# Designing a nanobody against EthD

Target, ethyl tert-butyl ether degradation protein EthD from Sphingomonadales: MAKLIVYYPRHEGHKFDRDYYKGTHMDVVNDAWGPHGLTGADVSWPYDDSQPFACLVALNFGSQDEIDAALGSPGTPGVLADVARFTDIEPAIYRTA

Starting nanobody (VHH): QVQLVESGGSLVQPGGSLRLSCAASGRTSSILFTGWFRQAPGKEREFVAAINRSGDETNYADSAKGRFTLSRDNTKNTVYLQMNSLKPDDTAVYYCAAVALTSRGFREILVLYWGQGTQVTVSS

The site has two main parts: a largely helical stretch of the target from Leu71 to Ala81, and an extended segment from Glu90 to Ile93. The nanobody's CDR1, CDR2 and framework meet the first, while CDR3 spans both and forms backbone hydrogen bonds with the second. Numbering runs sequentially along each chain, without an antibody scheme.

All structures and binding effects here are inferred by computation, not measured. Each candidate carries substitutions in the nanobody and is compared with the reference, the best design up to that point.

## CDR3 and the loops facing the helical stretch

Glu57 to Asp, Arg107 to Lys and Leu110 to Phe leave the nanobody a much weaker predicted binder. The candidate has no reliable pose, so its new contacts are unknown. In the reference, Arg107 lies against the target's Tyr7, Pro9 and Ala92, while Leu110 touches Leu80 and Ile93 and hydrogen-bonds to the Pro91 backbone. Each substitution keeps its chemical class, and none can be singled out.

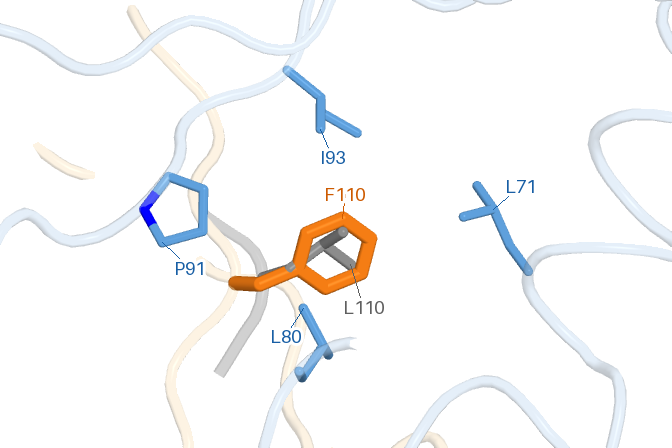
Leu110 to Phe, with the old side chain in gray, the new one in orange, and the target's Leu71, Leu80, Pro91 and Ile93 in blue. Only one of the repeated predictions is pictured each time, with dashes for its possible hydrogen bonds; only those that persist from model to model count as bonds in the text.

The binder bearing Phe33 to Lys and Asn52 to Asp is predicted to underperform the reference by a wide margin, again without a dependable pose. Phe33 normally rests on the target's Gly72, Thr76 and Pro77, whereas Asn52 has no steady partner. Bringing two charges near this uncharged surface may be costly.

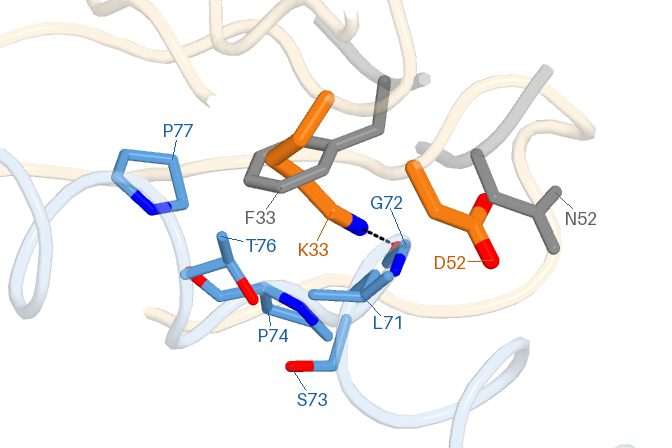
Phe33 to Lys and Asn52 to Asp, with target residues Leu71 to Pro74, Thr76 and Pro77.

The variant with Ala50 to Trp and Arg104 to Ile is predicted to bind more weakly than the reference. It cannot be placed with confidence either. Isoleucine cannot make Arg104's salt bridge to the target's Glu90, and tryptophan adds considerable bulk where Ala50 has no regular contact. Either could matter.

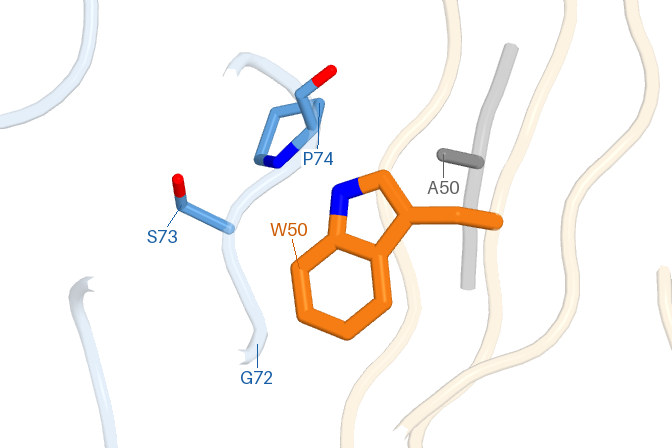
Ala50 to Trp, with the target's Gly72, Ser73 and Pro74.

I'd call Thr34 to His, Thr102 to Val, Arg107 to Ile and Glu108 to Leu a big winner for predicted binding, and this candidate becomes the reference. Positions 34 and 102 have no steady target contact before or after. Ile107 only grazes the target's Tyr7, Pro9 and Ala92, where arginine lay firmly, and Leu108 keeps the backbone hydrogen bond to Ile93. Phe33 loses Thr76. The contacts do not explain the gain, though shedding two charges beside a largely nonpolar strand may help.

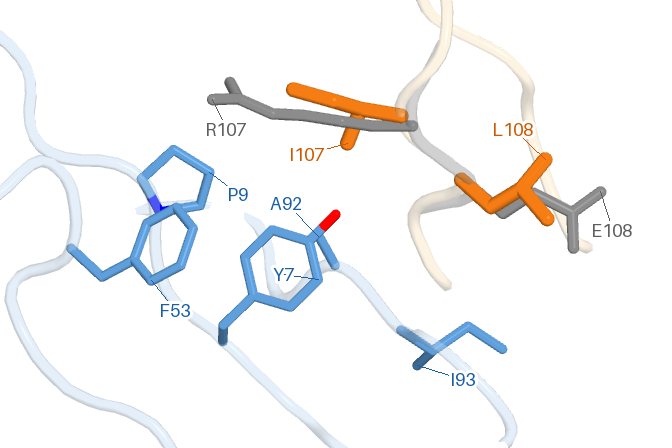
Arg107 to Ile and Glu108 to Leu, with the target's Tyr7, Pro9, Phe53, Ala92 and Ile93.

Leu32 to Asn, Asn52 to Leu, Val99 to Met and Arg104 to Lys leave a far weaker binder in the prediction. Asn32 gives up leucine's contact with the target's Leu71, and Met99 keeps Thr76 and Leu80 but loses Pro77. Leu52 gains Gly72, while Phe33 loses Gly72 and Ser73. Lys104 preserves the Glu90 salt bridge, so a poorer fit along the helical stretch is the likelier cause.

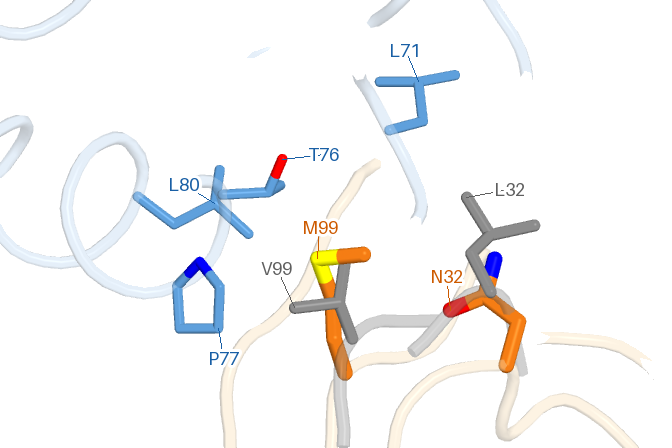
Val99 to Met and Leu32 to Asn, with the target's Leu71, Thr76, Pro77 and Leu80.

## CDR3 around Leu80 and Glu90

The binder bearing Val99 to Pro, Ile109 to Leu, Leu110 to Ile and Leu112 to Arg is expected to fall far short of the reference. No trustworthy pose emerges. In the reference, residues 99, 110 and 112 all touch the target's Leu80, and Ile109 runs along Glu90 to Ala92. Proline restricts the backbone and arginine brings charge into this nonpolar cluster, so several causes are plausible.

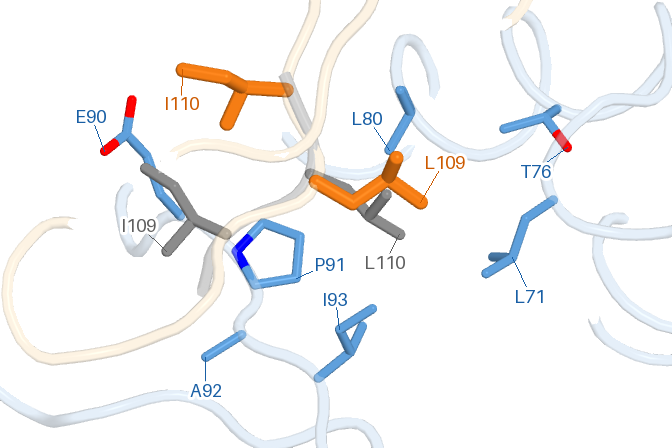
Ile109 to Leu and Leu110 to Ile, with the target's Leu71, Thr76, Leu80 and Glu90 to Ile93.

The variant with Phe33 to Val, Leu101 to Trp, Ile109 to His and Leu112 to Tyr is expected to show much weaker binding. It does add contacts: Trp101 reaches the target's Leu71, His109 hydrogen-bonds to Glu90 and the Pro91 backbone, Tyr112 to the Pro77 backbone, and Glu57 to His36. However, Leu110 loses its backbone bond to Pro91, and at Pro74 the nanobody's Ala50 and Glu57 take over from residues 33 and 47. The new hydrogen bonds may be a poor trade for the disturbed backbone pairing.

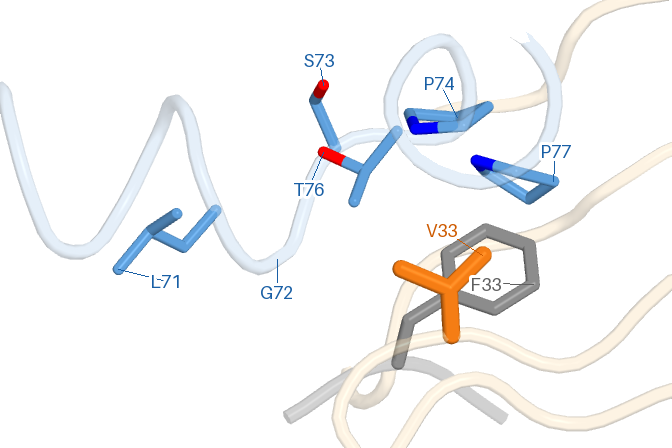
Phe33 to Val, with target residues Leu71 to Pro74, Thr76 and Pro77.

I'd call Leu101 to Asp with Arg104 to Trp a loser for predicted binding. Asp101 hardly reaches the target's Ile93, which leucine covered, and Trp104 finds no steady partner in place of the Glu90 salt bridge. Leu108 picks up Ile93, apparently without making up for the loss of a nonpolar contact and a charge pair.

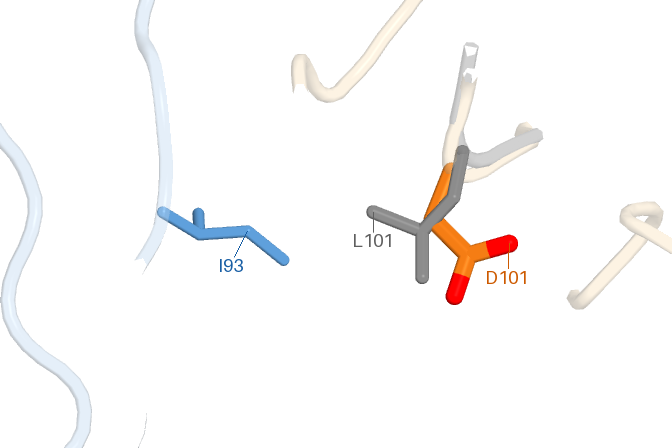
Leu101 to Asp, beside the target's Ile93.

Phe33 to Tyr, Arg104 to Lys, Ile109 to Met and Leu112 to Val leave the nanobody a much weaker predicted binder, with no reliable pose. In the reference, these positions hold the target's Gly72 to Pro74, Pro77, Leu80, Ala81 and Glu90 to Ala92. Modest changes across so much of the site may add up, but no individual cause is evident.

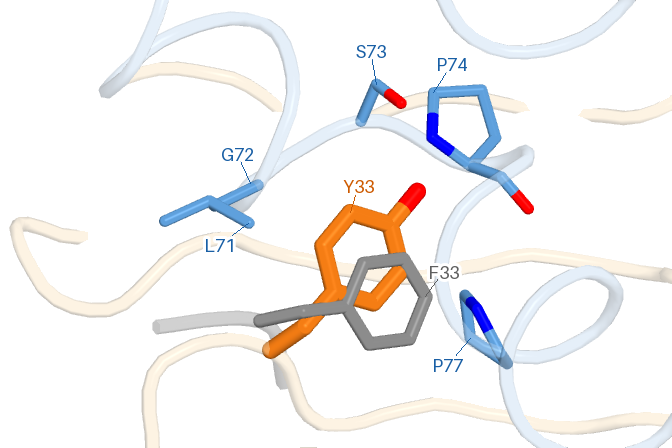
Phe33 to Tyr, with target residues Leu71 to Pro74 and Pro77.

The binder bearing Ile109 to Tyr and Leu112 to Ile is predicted to outperform the reference by a wide margin, and replaces it. Tyr109 keeps the target's Glu90 and Ala92 but not Pro91, while Ile112 keeps Leu80 and Ala81 but not Pro77. Elsewhere, Phe33 regains Thr76, framework Phe37 reaches Ala81, and Glu44 forms a salt bridge with the target's Arg85. Leu32 loosens from Leu71, and Phe33 and Phe47 from Pro74. The pair seems to seat the nanobody better toward the Ala81 end of the site.

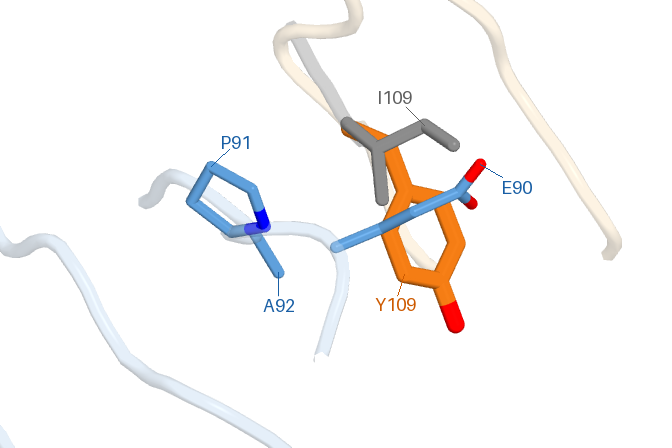
Ile109 to Tyr, with the target's Glu90, Pro91 and Ala92.

The variant with Leu32 to Ile, Asn59 to Gly and Leu108 to Ile is expected to bind on par with the reference, which stays in place. Residue 32 skims the target's Leu71 in either form. Ile108 keeps both the nonpolar contact and the backbone bond with Ile93, as suits so similar a side chain. Gly59 mostly lets go of Pro74, which Phe33 picks up.

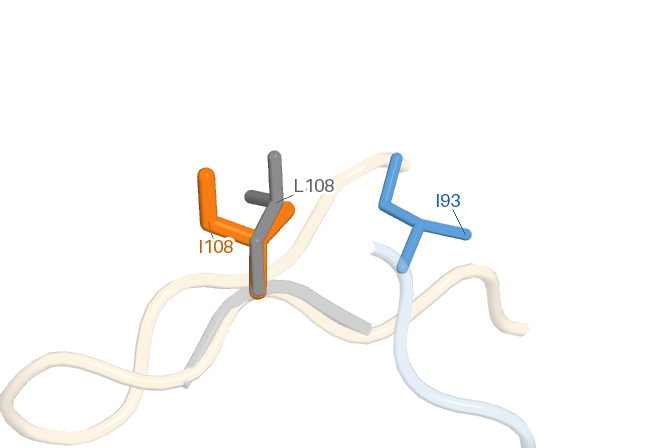
Leu108 to Ile, beside the target's Ile93.

I'd call Glu57 to His, Ile107 to Met and Ile112 to Arg a heavy loser for predicted binding. His57 drops a faint contact with the target's Pro74, and Met107 settles onto Tyr7 and Pro9. Arg112 keeps Leu80 and Ala81 and hydrogen-bonds to the Pro77 backbone. Yet the Phe33–Thr76, Phe37–Ala81 and Glu44–Arg85 contacts all vanish, suggesting that a long, charged residue at 112 undoes the seating gained earlier.

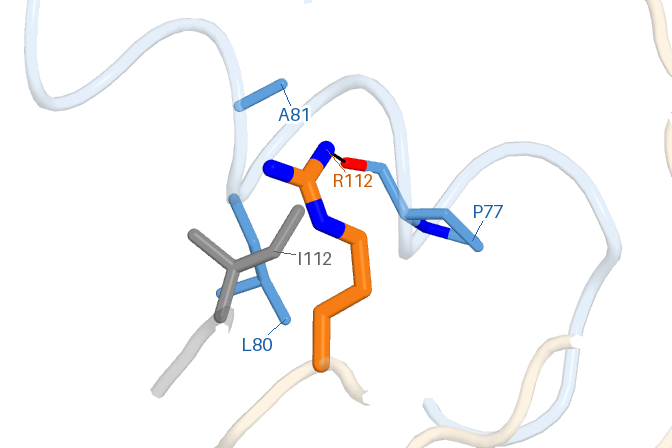
Ile112 to Arg, with the target's Pro77, Leu80 and Ala81.

## CDR1 and CDR2 around Pro74

Phe33 to Ser, Ile51 to Met and Val111 to Leu leave the nanobody a stronger predicted binder, and all three carry forward in the new reference. Ser33 keeps only the target's Pro77, giving up Gly72, Ser73 and Thr76. Met51 brushes Pro74, and residue 111 stays against Glu90. Leu32 returns to Leu71, Ala50 replaces Asn59 on Pro74, and Arg45 gains a backbone hydrogen bond with Arg85. The small serine may let its neighbors approach more closely, although its effect is not isolated.

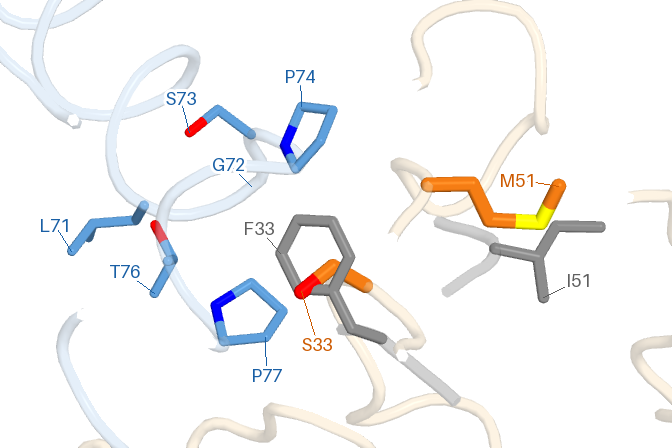
Phe33 to Ser and Ile51 to Met, with target residues Leu71 to Pro74, Thr76 and Pro77.

The binder bearing Leu32 to Pro, Asn52 to Val and Leu111 to Phe is predicted to underperform the reference badly. Pro32 touches the target's Gly72 instead of Leu71. Val52 sits on Ser73 and Pro74, where asparagine made only glancing contact with this stretch, and Phe111 stays on Glu90. Losing the leucine pair, or constraining CDR1 with proline, may outweigh the added contact.

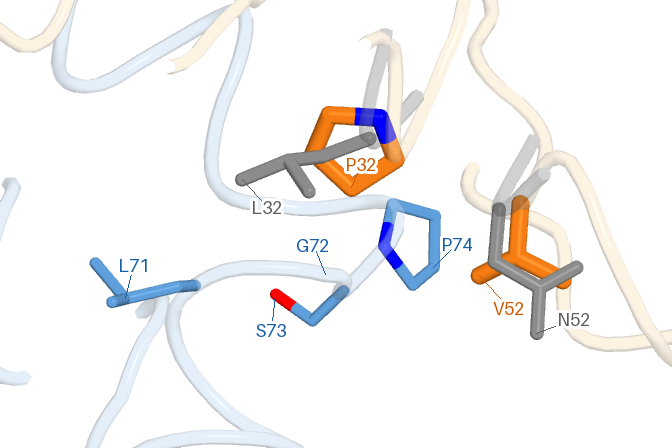
Asn52 to Val and Leu32 to Pro, with target residues Leu71 to Pro74.

The variant with Met51 to Leu and Glu57 to Pro is predicted to show weaker binding than the reference. Residue 51 remains marginal, but Pro57 largely withdraws from the target's Pro74, against which Glu57 now rests in the reference. Asn59 gains Pro74, and Leu110 trades Leu71 for Ile93. Proline may reshape CDR2 enough to shift the fit.

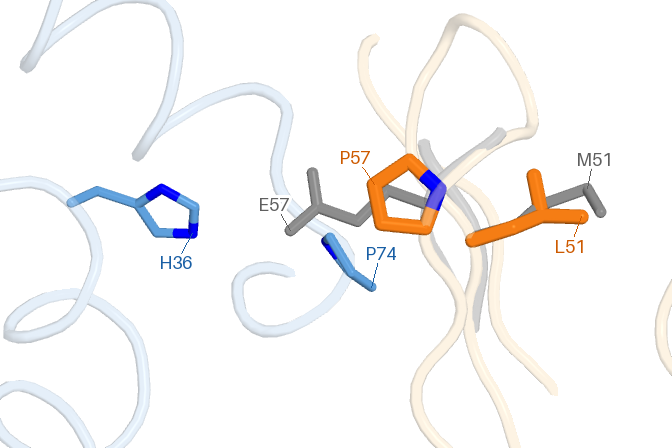
Glu57 to Pro and Met51 to Leu, with the target's His36 and Pro74.

## CDR3 between the helices and the strand

I'd call Thr58 to Met with Leu110 to Phe neutral for predicted binding, and the reference is retained. Residue 58 stays at the fringe of the target's Pro74. Phe110 keeps Leu71, Leu80 and the Pro91 backbone bond, and also reaches Trp33, Thr76 and Ile93. The ring evidently fits in this setting, unlike what the first candidate might suggest, but its wider reach brings the pair no clear gain.

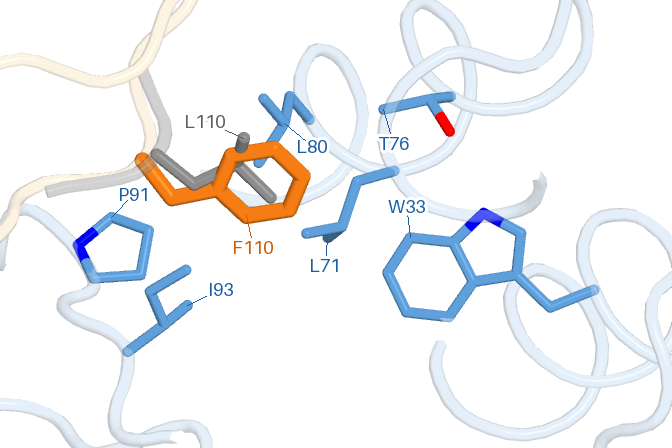
Leu110 to Phe, with the target's Trp33, Leu71, Thr76, Leu80, Pro91 and Ile93.

Val99 to Ser, Arg104 to Pro and Ile107 to Tyr leave a weaker binder in the model. Ser99 only grazes the target's Thr76, Pro77 and Leu80, where valine sat snugly, and Ala50 loses Pro77. Pro104 forfeits the Glu90 salt bridge. Tyr107 lies more fully against Tyr7, Pro9 and Ala92, but this does not appear to compensate.

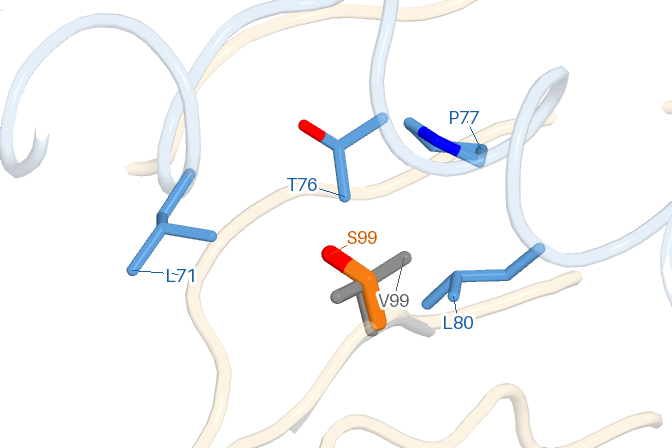
Val99 to Ser, with the target's Leu71, Thr76, Pro77 and Leu80.

The binder bearing Leu32 to Phe and Val99 to Leu is expected to fall far below the reference. Phe32 scarcely meets the target's Leu71, while Leu99 keeps valine's three partners. Ser33 loses Pro77, Ala50 loses Pro74, and Arg45 loses its bond to Arg85. Although Asn59 gains Pro74 and Leu110 gains Ile93, the larger side chains seem to push the nanobody out of its close fit.

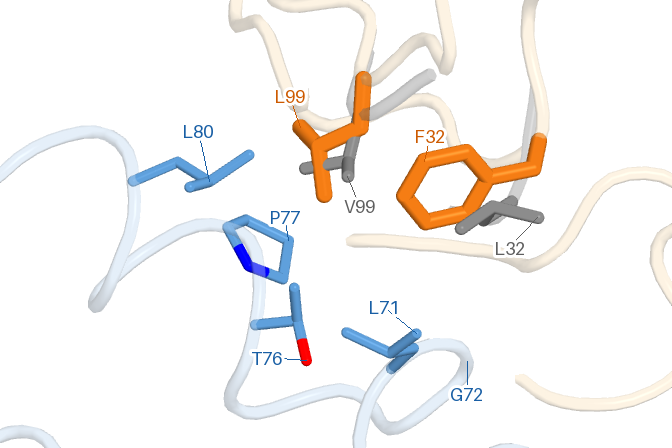
Val99 to Leu and Leu32 to Phe, with the target's Leu71, Gly72, Thr76, Pro77 and Leu80.

The variant with Thr58 to Val, Val99 to Met, Tyr109 to Asn and Leu111 to Phe is predicted to bind far more weakly than the reference. Positions 58 and 111 keep their contacts, but Met99 again loses the target's Pro77. Asn109 replaces tyrosine's broad contact on Glu90 and Ala92 with hydrogen bonds to the backbone of Glu90 and Pro91. Such bonds compete with water and may not repay the lost nonpolar contact.

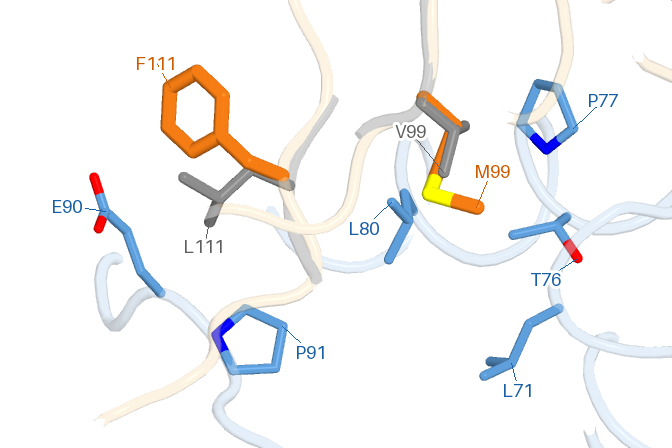
Val99 to Met and Leu111 to Phe, with the target's Leu71, Thr76, Pro77, Leu80, Glu90 and Pro91.

## The resulting interface

The best design is the reference established by Phe33 to Ser, Ile51 to Met and Val111 to Leu. It also carries His34, Val102, Ile107, Leu108, Tyr109 and Ile112. It is predicted to bind far better than the starting nanobody, with a confidently modelled interface.

Its sequence: QVQLVESGGSLVQPGGSLRLSCAASGRTSSILSHGWFRQAPGKEREFVAAMNRSGDETNYADSAKGRFTLSRDNTKNTVYLQMNSLKPDDTAVYYCAAVALVSRGFILYLLIYWGQGTQVTVSS

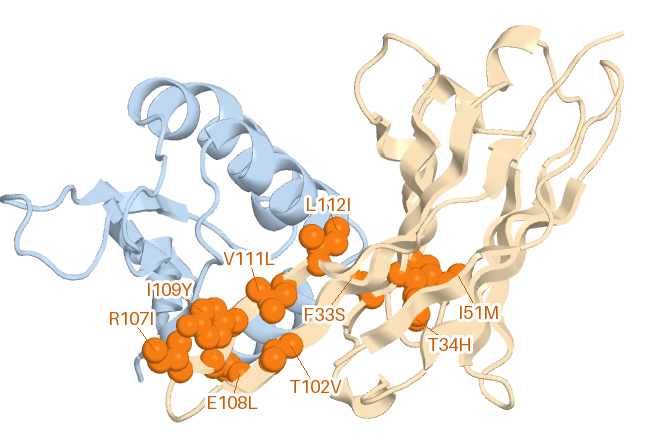
The whole complex, with the target in pale blue, the nanobody in pale orange, and side chains that differ from the start as orange spheres.

## What EthD wants from a binder

Substitutions always come in groups here, so preferences at single positions are inferences. On the helical stretch, the predictions favor closely fitting aliphatic side chains: Leu32 on the target's Leu71, Val99 on Thr76, Pro77 and Leu80, and Ile112 on Pro77, Leu80 and Ala81. Every candidate that replaces Val99 fares worse, whether the new residue is larger or smaller. Small residues at 33 and 50, serine and alanine, suit the surface around the target's Pro74 and Pro77, with Glu57 and framework Phe37 alongside.

On the extended segment, the predictions favor backbone hydrogen bonds from the nanobody's residues 108 and 110 to the target's Ile93 and Pro91. Leucine or isoleucine serves at 108, and leucine or phenylalanine at 110. Tyr109 and Leu111 lie against the target's Glu90, and Arg104, present in every improved design, supplies its charge partner.

The predictions disfavor new charges at the nanobody's positions 33, 101 and 112, proline substitutions in the contacting loops, and extra bulk at 32 and 99. Additional contacts or side-chain hydrogen bonds are no guarantee of better predicted binding, especially when the backbone pairing or the close fit on the helices is lost.